# Varying a minibinder against a bacterial PemK-like protein

The target was a bacterial PemK-like protein, or possibly one domain of it. Its binding site combined strands, loops and part of a helix, with hydrophobic side chains set among charged ones.

Target sequence: MTTIQAGEFWVADIPFTSGEGSKKRPILVLWLDGNDLVAAVVTSAKPRTQTDVSLNDWVASGLRVASTVRLSRLDCLEQSLLLAKIGQVSESDAKRLKELWDLYVKPQF

The binder was an 83-residue minibinder with three helices.

Starting sequence: DSAQDRRRFAEASRKFRRAADDYQAAIEAGASRAELERLFYRLSIYFTVVVVRLKNVPGYERDPVIMRAYRIQKDFYIRLKNQ

The predicted pose of the binder on its target:
Amino acid sequence: MTTIQAGEFWVADIPFTSGEGSKKRPILVLWLDGNDLVAAVVTSAKPRTQTDVSLNDWVASGLRVASTVRLSRLDCLEQSLLLAKIGQVSESDAKRLKELWDLYVKPQF
Amino acid sequence: DSAQDRRRFAEASRKFRRAADDYQAAIEAGASRAELERLFYRLSIYFTVVVVRLKNVPGYERDPVIMRAYRIQKDFYIRLKNQ
């Protein structure tokens, strides 16, 4: 029995647009809605936008390389696409993510 | 890839539409203020997913999803004023 929680990093199996094959990639779970969830893309690429967050504590979070969370790249996923838990975001990195979310991502209404 | 972006936008838009429909149905059913607040928060999350995909598209403010979200936000605000 695996319970997915917001703030966890997971390997997700993301199908290609063609429907043939898939790509396994890290994601950060942001919010749960029953069998669905909202996640942000995690990448080894350097930050390029003001809503990209370079993780300070990526080692403690279980990531194998220096990683960036892209709050500009959100997806709706079913929980069944999450294959393996990597770890969880640190308190410090979560605070940085939440600040940027509240300032630049979240609708202001 | 623009085809993938359109597909993911359509998926997010469907989730938003369902969340918005649930909010409006709850109004018709006489749901409590607490229930309306919960449903409004839920639709706000899916709206965020949609907006993030749209903000690089010229004219995104006129998209039907954006327009519907503003109408629901107005309705919610009026109900908060009426306690």

Each candidate was made from the running best, initially this starting design. All structures and binding effects came from computation, not measurement.

## Lys15→Gly

Relative to the running best, Lys15→Gly was predicted to strongly disfavor complex formation. In binder helix 1, the lysine had formed a salt bridge with target Asp36 and rested against Cys76. With glycine, no reliable complex emerged, probably because it supplies neither contact and tends to destabilize helices.

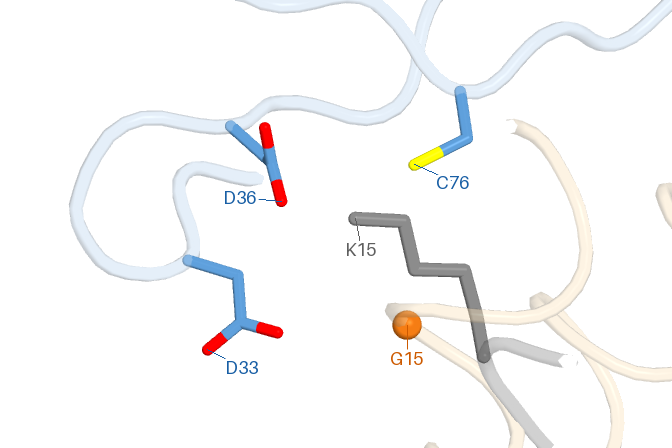
Lys15→Gly, with the old side chain in gray, the new residue in orange and target Asp33, Asp36 and Cys76 in blue. These views use one predicted model apiece and draw its polar contacts as dashes; the description keeps to bonds found in a majority of the models.

## Phe47→Ile and Val52→Tyr

The candidate with Phe47→Ile and Val52→Tyr was a much weaker predicted binder. In binder helix 2, Phe47 had covered target Pro107 and Phe109, while Val52 met target Ser72 and Leu74. The candidate's placement was uncertain. Tyrosine may have been too large, but either mutation could have been responsible.

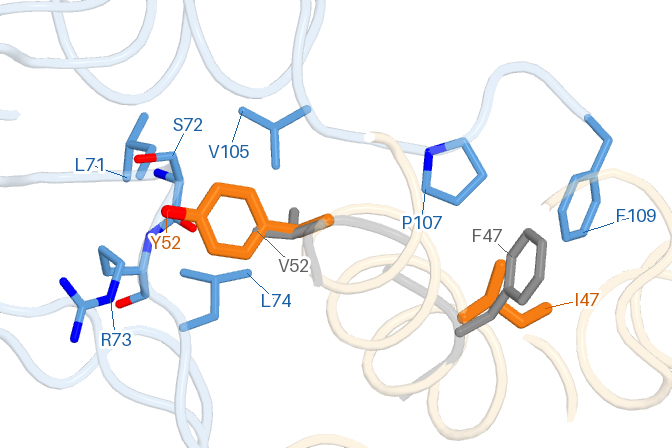
Phe47→Ile and Val52→Tyr overlaid on the earlier pose, near target Ser72, Leu74, Pro107 and Phe109.

## Tyr46→Leu

Tyr46→Leu produced far looser modelled binding. This helix 2 tyrosine had touched target Trp31, Asp33, Val38 and Cys76, and hydrogen-bonded to Asp33. Leucine lacks both the broad ring and the hydroxyl, which may explain why no convincing complex remained.

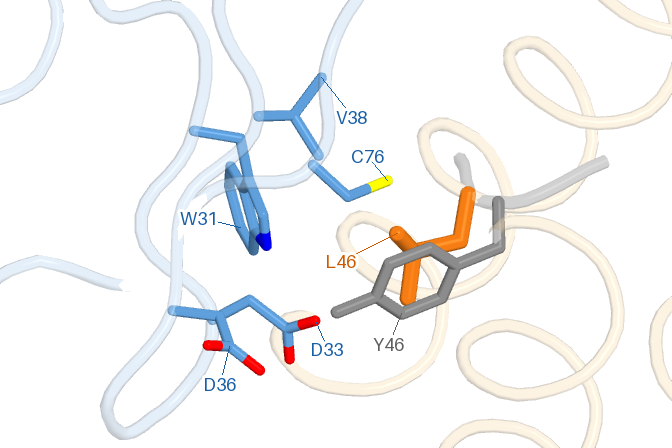
Tyr46→Leu among target Trp31, Asp33, Val38 and Cys76.

## Ile45→Phe and Tyr46→Lys

Together, Ile45→Phe and Tyr46→Lys were predicted to weigh heavily against complex formation. Both original helix 2 residues had leaned on target Trp31, and their replacements gave no dependable binding mode. Losing the tyrosine again was a plausible cause, though the bulkier phenylalanine could have contributed.

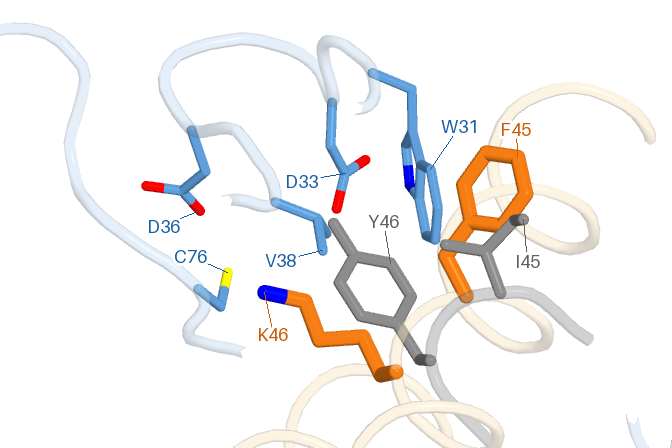
Ile45→Phe and Tyr46→Lys beside target Trp31, Asp33, Val38 and Cys76.

## Ile45→Leu

Ile45→Leu made a weaker predicted binder than the running best. Leucine still met target Trp31 and also reached Val38, but binder Arg42 and Tyr46 lost their packing against that tryptophan. Moving the side chain's branch point apparently disturbed its neighbors.

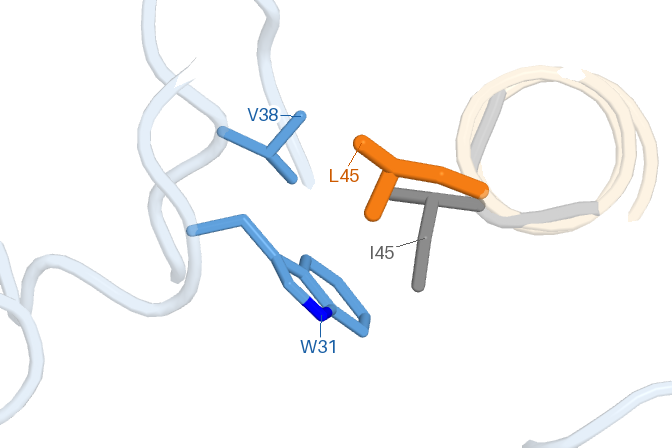
Ile45→Leu next to target Trp31 and Val38.

## Gln4→His and Val49→Met

Gln4→His with Val49→Met gave much looser computed binding. Gln4 in binder helix 1 had touched target Thr17, and Val49 in helix 2 had nestled against target Val38, Leu74 and Cys76. The candidate could not be placed reliably. Methionine may have crowded that hydrophobic patch, but neither mutation was tried alone.

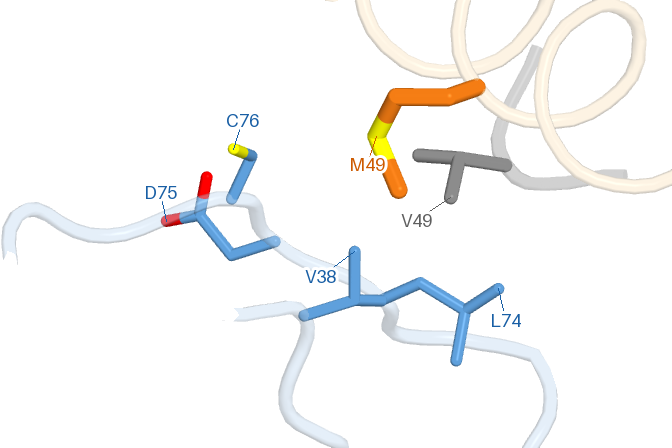
Val49→Met facing target Val38, Leu74, Asp75 and Cys76.

## Arg42→His and Val52→Trp

In the model, Arg42→His plus Val52→Trp seemed to strongly disfavor the complex. Arg42 in binder helix 2 had lain against target Trp31 and formed a salt bridge with Asp33, which a shorter, mostly neutral histidine would struggle to keep. No clear bound arrangement survived, as with the earlier pair that put an aromatic ring at binder position 52, so crowding there was also possible.

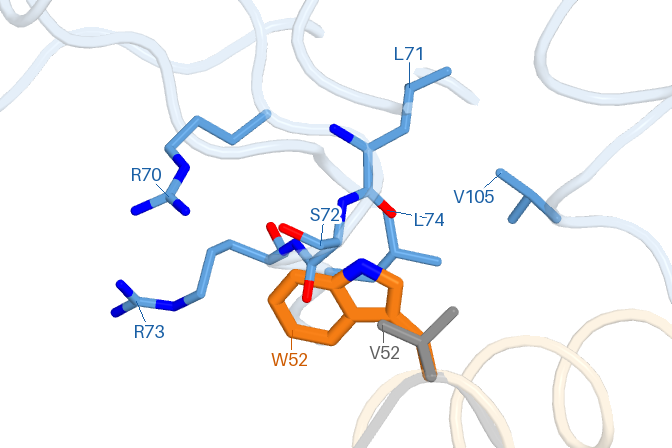
Val52→Trp overlaid on the earlier pose, near target Leu71, Ser72, Arg73 and Leu74.

## Phe47→Leu

The Phe47→Leu candidate was predicted to bind about as well as the running best, and was not kept. Leucine preserved the contacts with target Pro107 and Phe109, while binder Gln73 gained a hydrogen bond to the latter's backbone. Hydrophobic packing seemed sufficient here without a ring.

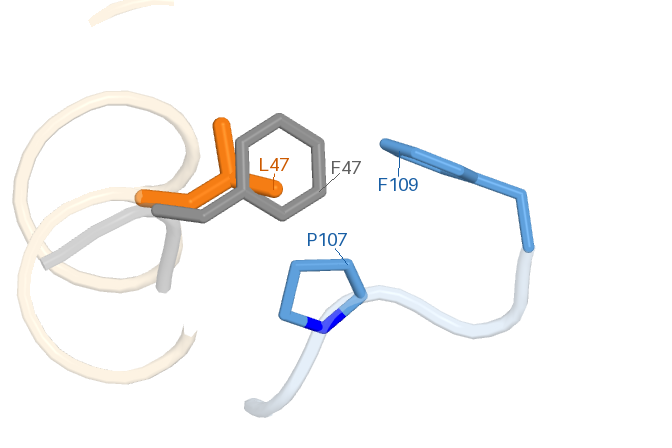
Phe47→Leu beside target Pro107 and Phe109.

## Lys55→Thr

Lys55→Thr loosened predicted binding. Neither residue at this helix 2 position touched the target consistently, so the contacts did not explain the result.

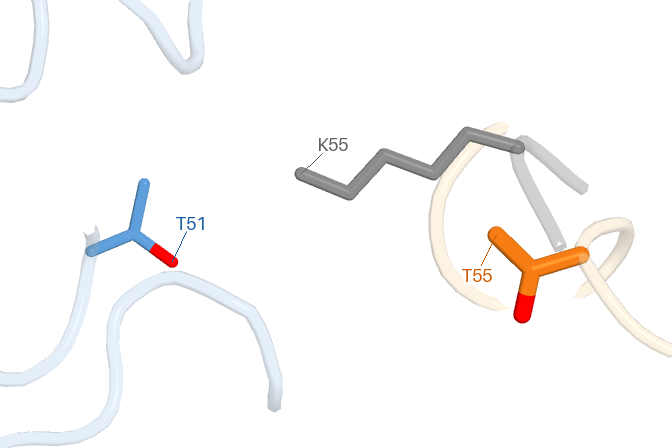
Lys55→Thr shown with target Thr51.

## Lys55→Glu

Lys55→Glu was computed to strongly disfavor complex formation. Although the lysine had no lasting target contact, glutamate left the binder without a trustworthy placement. Reversing the charge cost more than removing it, suggesting an electrostatic effect, either at a distance or within the binder.

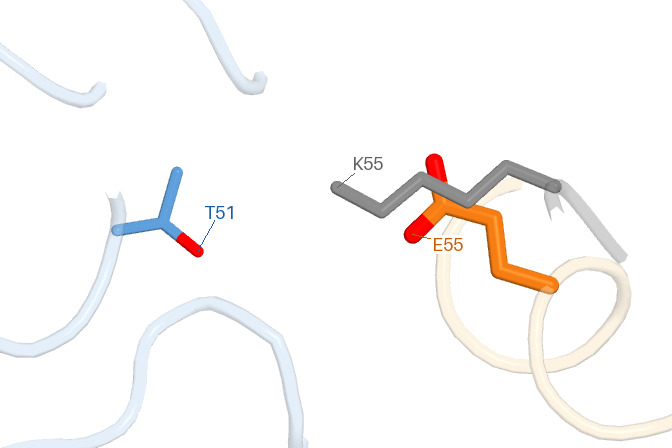
Lys55→Glu overlaid on the earlier pose, with target Thr51.

## Glu11→Val

Glu11→Val made a stronger predicted binder and became the running best. The helix 1 glutamate had no regular partner on the target, whereas valine grazed target Cys76. Binder Arg8 also traded packing against target Asp75 for a hydrogen bond to the Cys76 backbone. A small nonpolar residue may have suited this aspartate-flanked patch better than another negative charge.

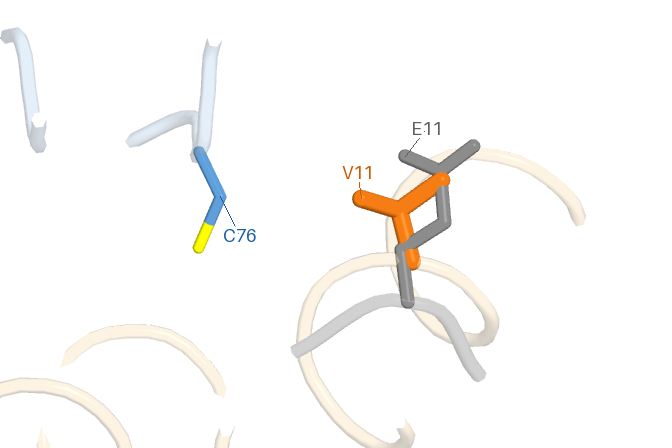
Glu11→Val near target Cys76.

## Arg53→Thr

Arg53→Thr produced much tighter modelled binding and was carried forward. The helix 2 arginine had formed a salt bridge with target Asp75 and a hydrogen bond to the Leu74 backbone, but sat close to the target's positive Arg73. Threonine only brushed Leu74.

Binder Arg7 now paired with target Asp75, and binder Ala3 reached target Thr17. Easing repulsion while passing the salt bridge to helix 1 may have outweighed the costs: a few contacts disappeared, and binder Arg8 now lay near target Arg73.

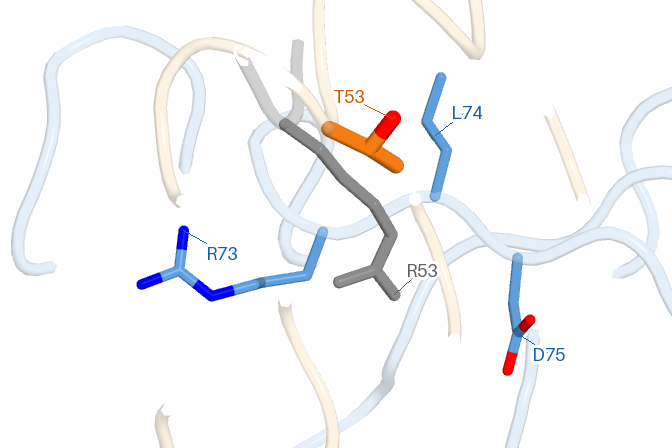
Arg53→Thr opposite target Arg73, Leu74 and Asp75.

## Arg7→Lys

Arg7→Lys left predicted complex formation essentially unaffected, so arginine stayed. Lysine kept this helix 1 position against target Thr17 but lost the Asp75 salt bridge. Among other shifts, binder Val51 and Tyr70 gained contacts with target Pro107 and Phe109, respectively, perhaps compensating.

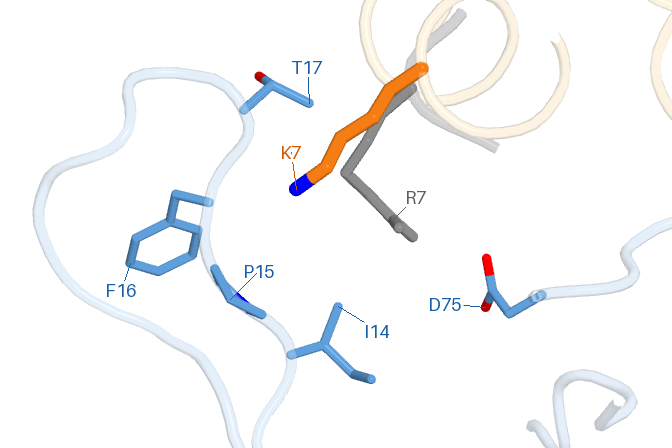
Arg7→Lys near target Pro15, Phe16, Thr17 and Asp75.

## Thr48→Trp and Val49→Leu

The candidate carrying Thr48→Trp and Val49→Leu was expected to bind far more weakly. In binder helix 2, Thr48 had fitted against target Trp101, Val105 and Pro107, and Val49 against the patch around target Leu74. No credible complex remained. Enlarging both may have overfilled the interface, though their separate effects were unknown.

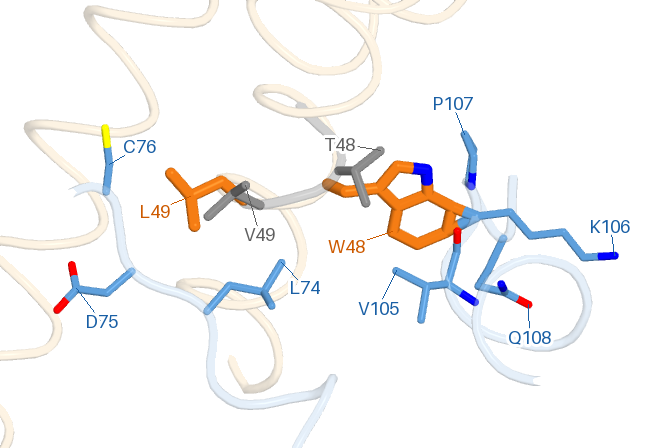
Thr48→Trp and Val49→Leu with target Leu74, Cys76, Val105 and Pro107.

## Ala12→Leu

Ala12→Leu resulted in much looser computed binding. Both residues at this helix 1 position only skimmed target Cys76. Despite some gains elsewhere, binder Ala3, Gln4 and Val49 lost contacts with target Thr17, Pro15 and Cys76, respectively. The extra bulk may have shifted how the helices sat.

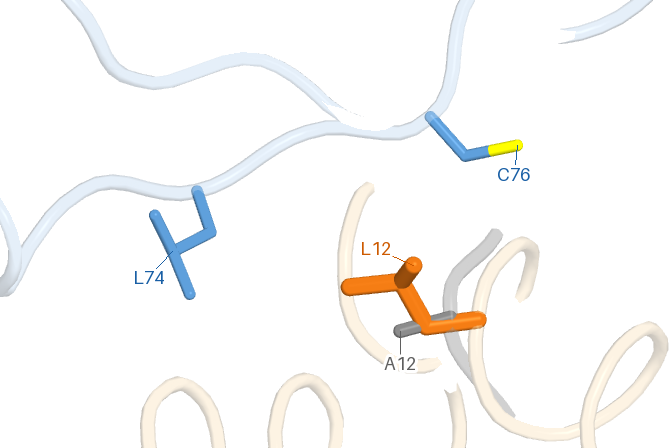
Ala12→Leu near target Leu74 and Cys76.

## Arg8→Lys and Phe40→Gly

Arg8→Lys with Phe40→Gly was predicted to favor complex formation, and both entered the running best. In helix 1, lysine still lay against target Asp75 but avoided arginine's close approach to target Arg73. In helix 2, Phe40 had already lost its initial contact with target Phe109, and glycine made no steady contact either.

In binder helix 3, Lys74 and Ile78 replaced Gln73 against target Phe109. Reduced repulsion or this repacking could have helped, but neither mutation could be credited alone.

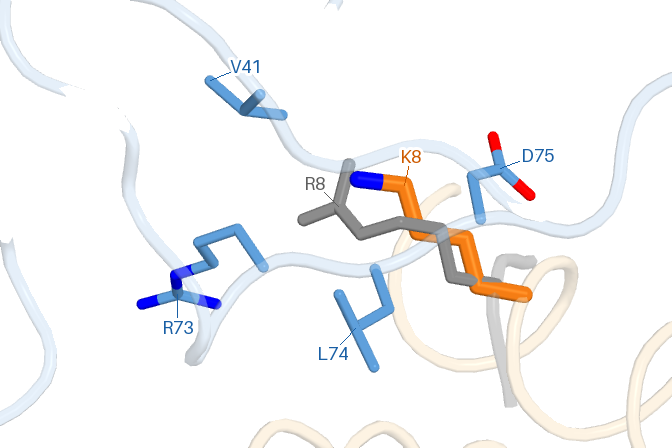
Arg8→Lys beside target Val41, Arg73, Leu74 and Asp75.

## Asn56→Ser

Asn56→Ser gave a roughly equivalent predicted binder and was not adopted. Serine kept this helix 2 position against target Arg73 but lost the hydrogen bond to the target's Ser72 backbone, suggesting that bond added little.

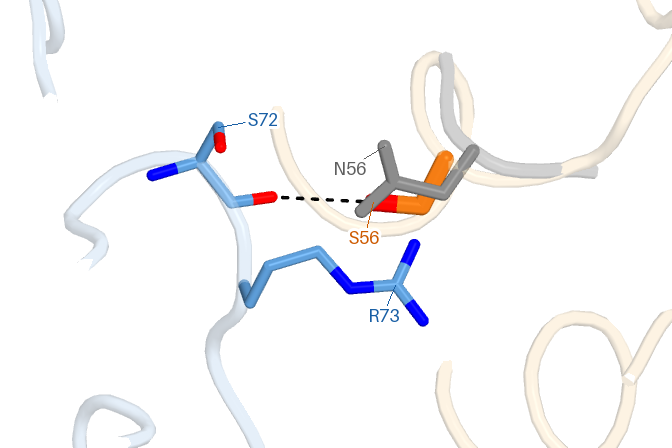
Asn56→Ser next to target Ser72 and Arg73.

## The final design

The overall best combined Arg8→Lys, Glu11→Val, Phe40→Gly and Arg53→Thr. It was predicted to bind far better than the start, with a confidently modelled interface.

Final sequence: DSAQDRRKFAVASRKFRRAADDYQAAIEAGASRAELERLGYRLSIYFTVVVVTLKNVPGYERDPVIMRAYRIQKDFYIRLKNQ

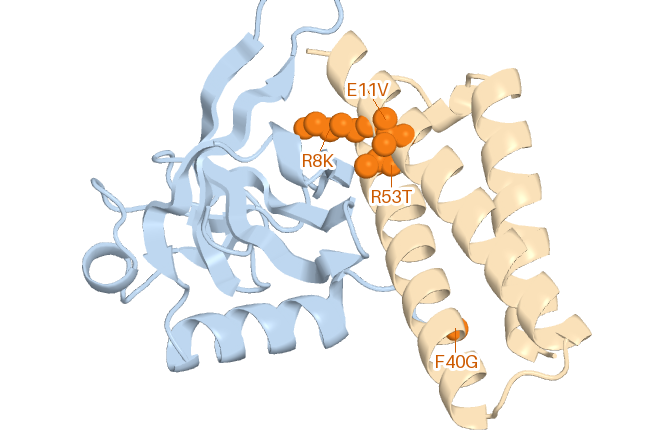
The final complex, with the target pale blue, the binder pale orange and side chains that differ from the start as orange spheres.

## What this target wants from a binder

The predictions favored an interface built around binder helix 2. Tyr46 offered a ring and a hydroxyl to target Trp31 and Asp33, supported by the binder's branched Ile45 and positive Arg42. Compact side chains at binder positions 48, 49 and 52 fitted the surface around target Val105 and Leu74, while position 47 accepted phenylalanine or leucine. Helix 3 added packing around target Phe109.

The models also favored positive residues facing the target's aspartates, notably binder Lys15 opposite Asp36, along with valine at binder position 11, alanine at 12, threonine at 53 and lysine at 55.

They argued against replacing binder Lys15 or Tyr46, enlarging position 12, making position 55 acidic or placing arginine close to target Arg73. Larger residues at binder positions 48, 49 and 52 also looked risky, although each was tried only alongside another mutation.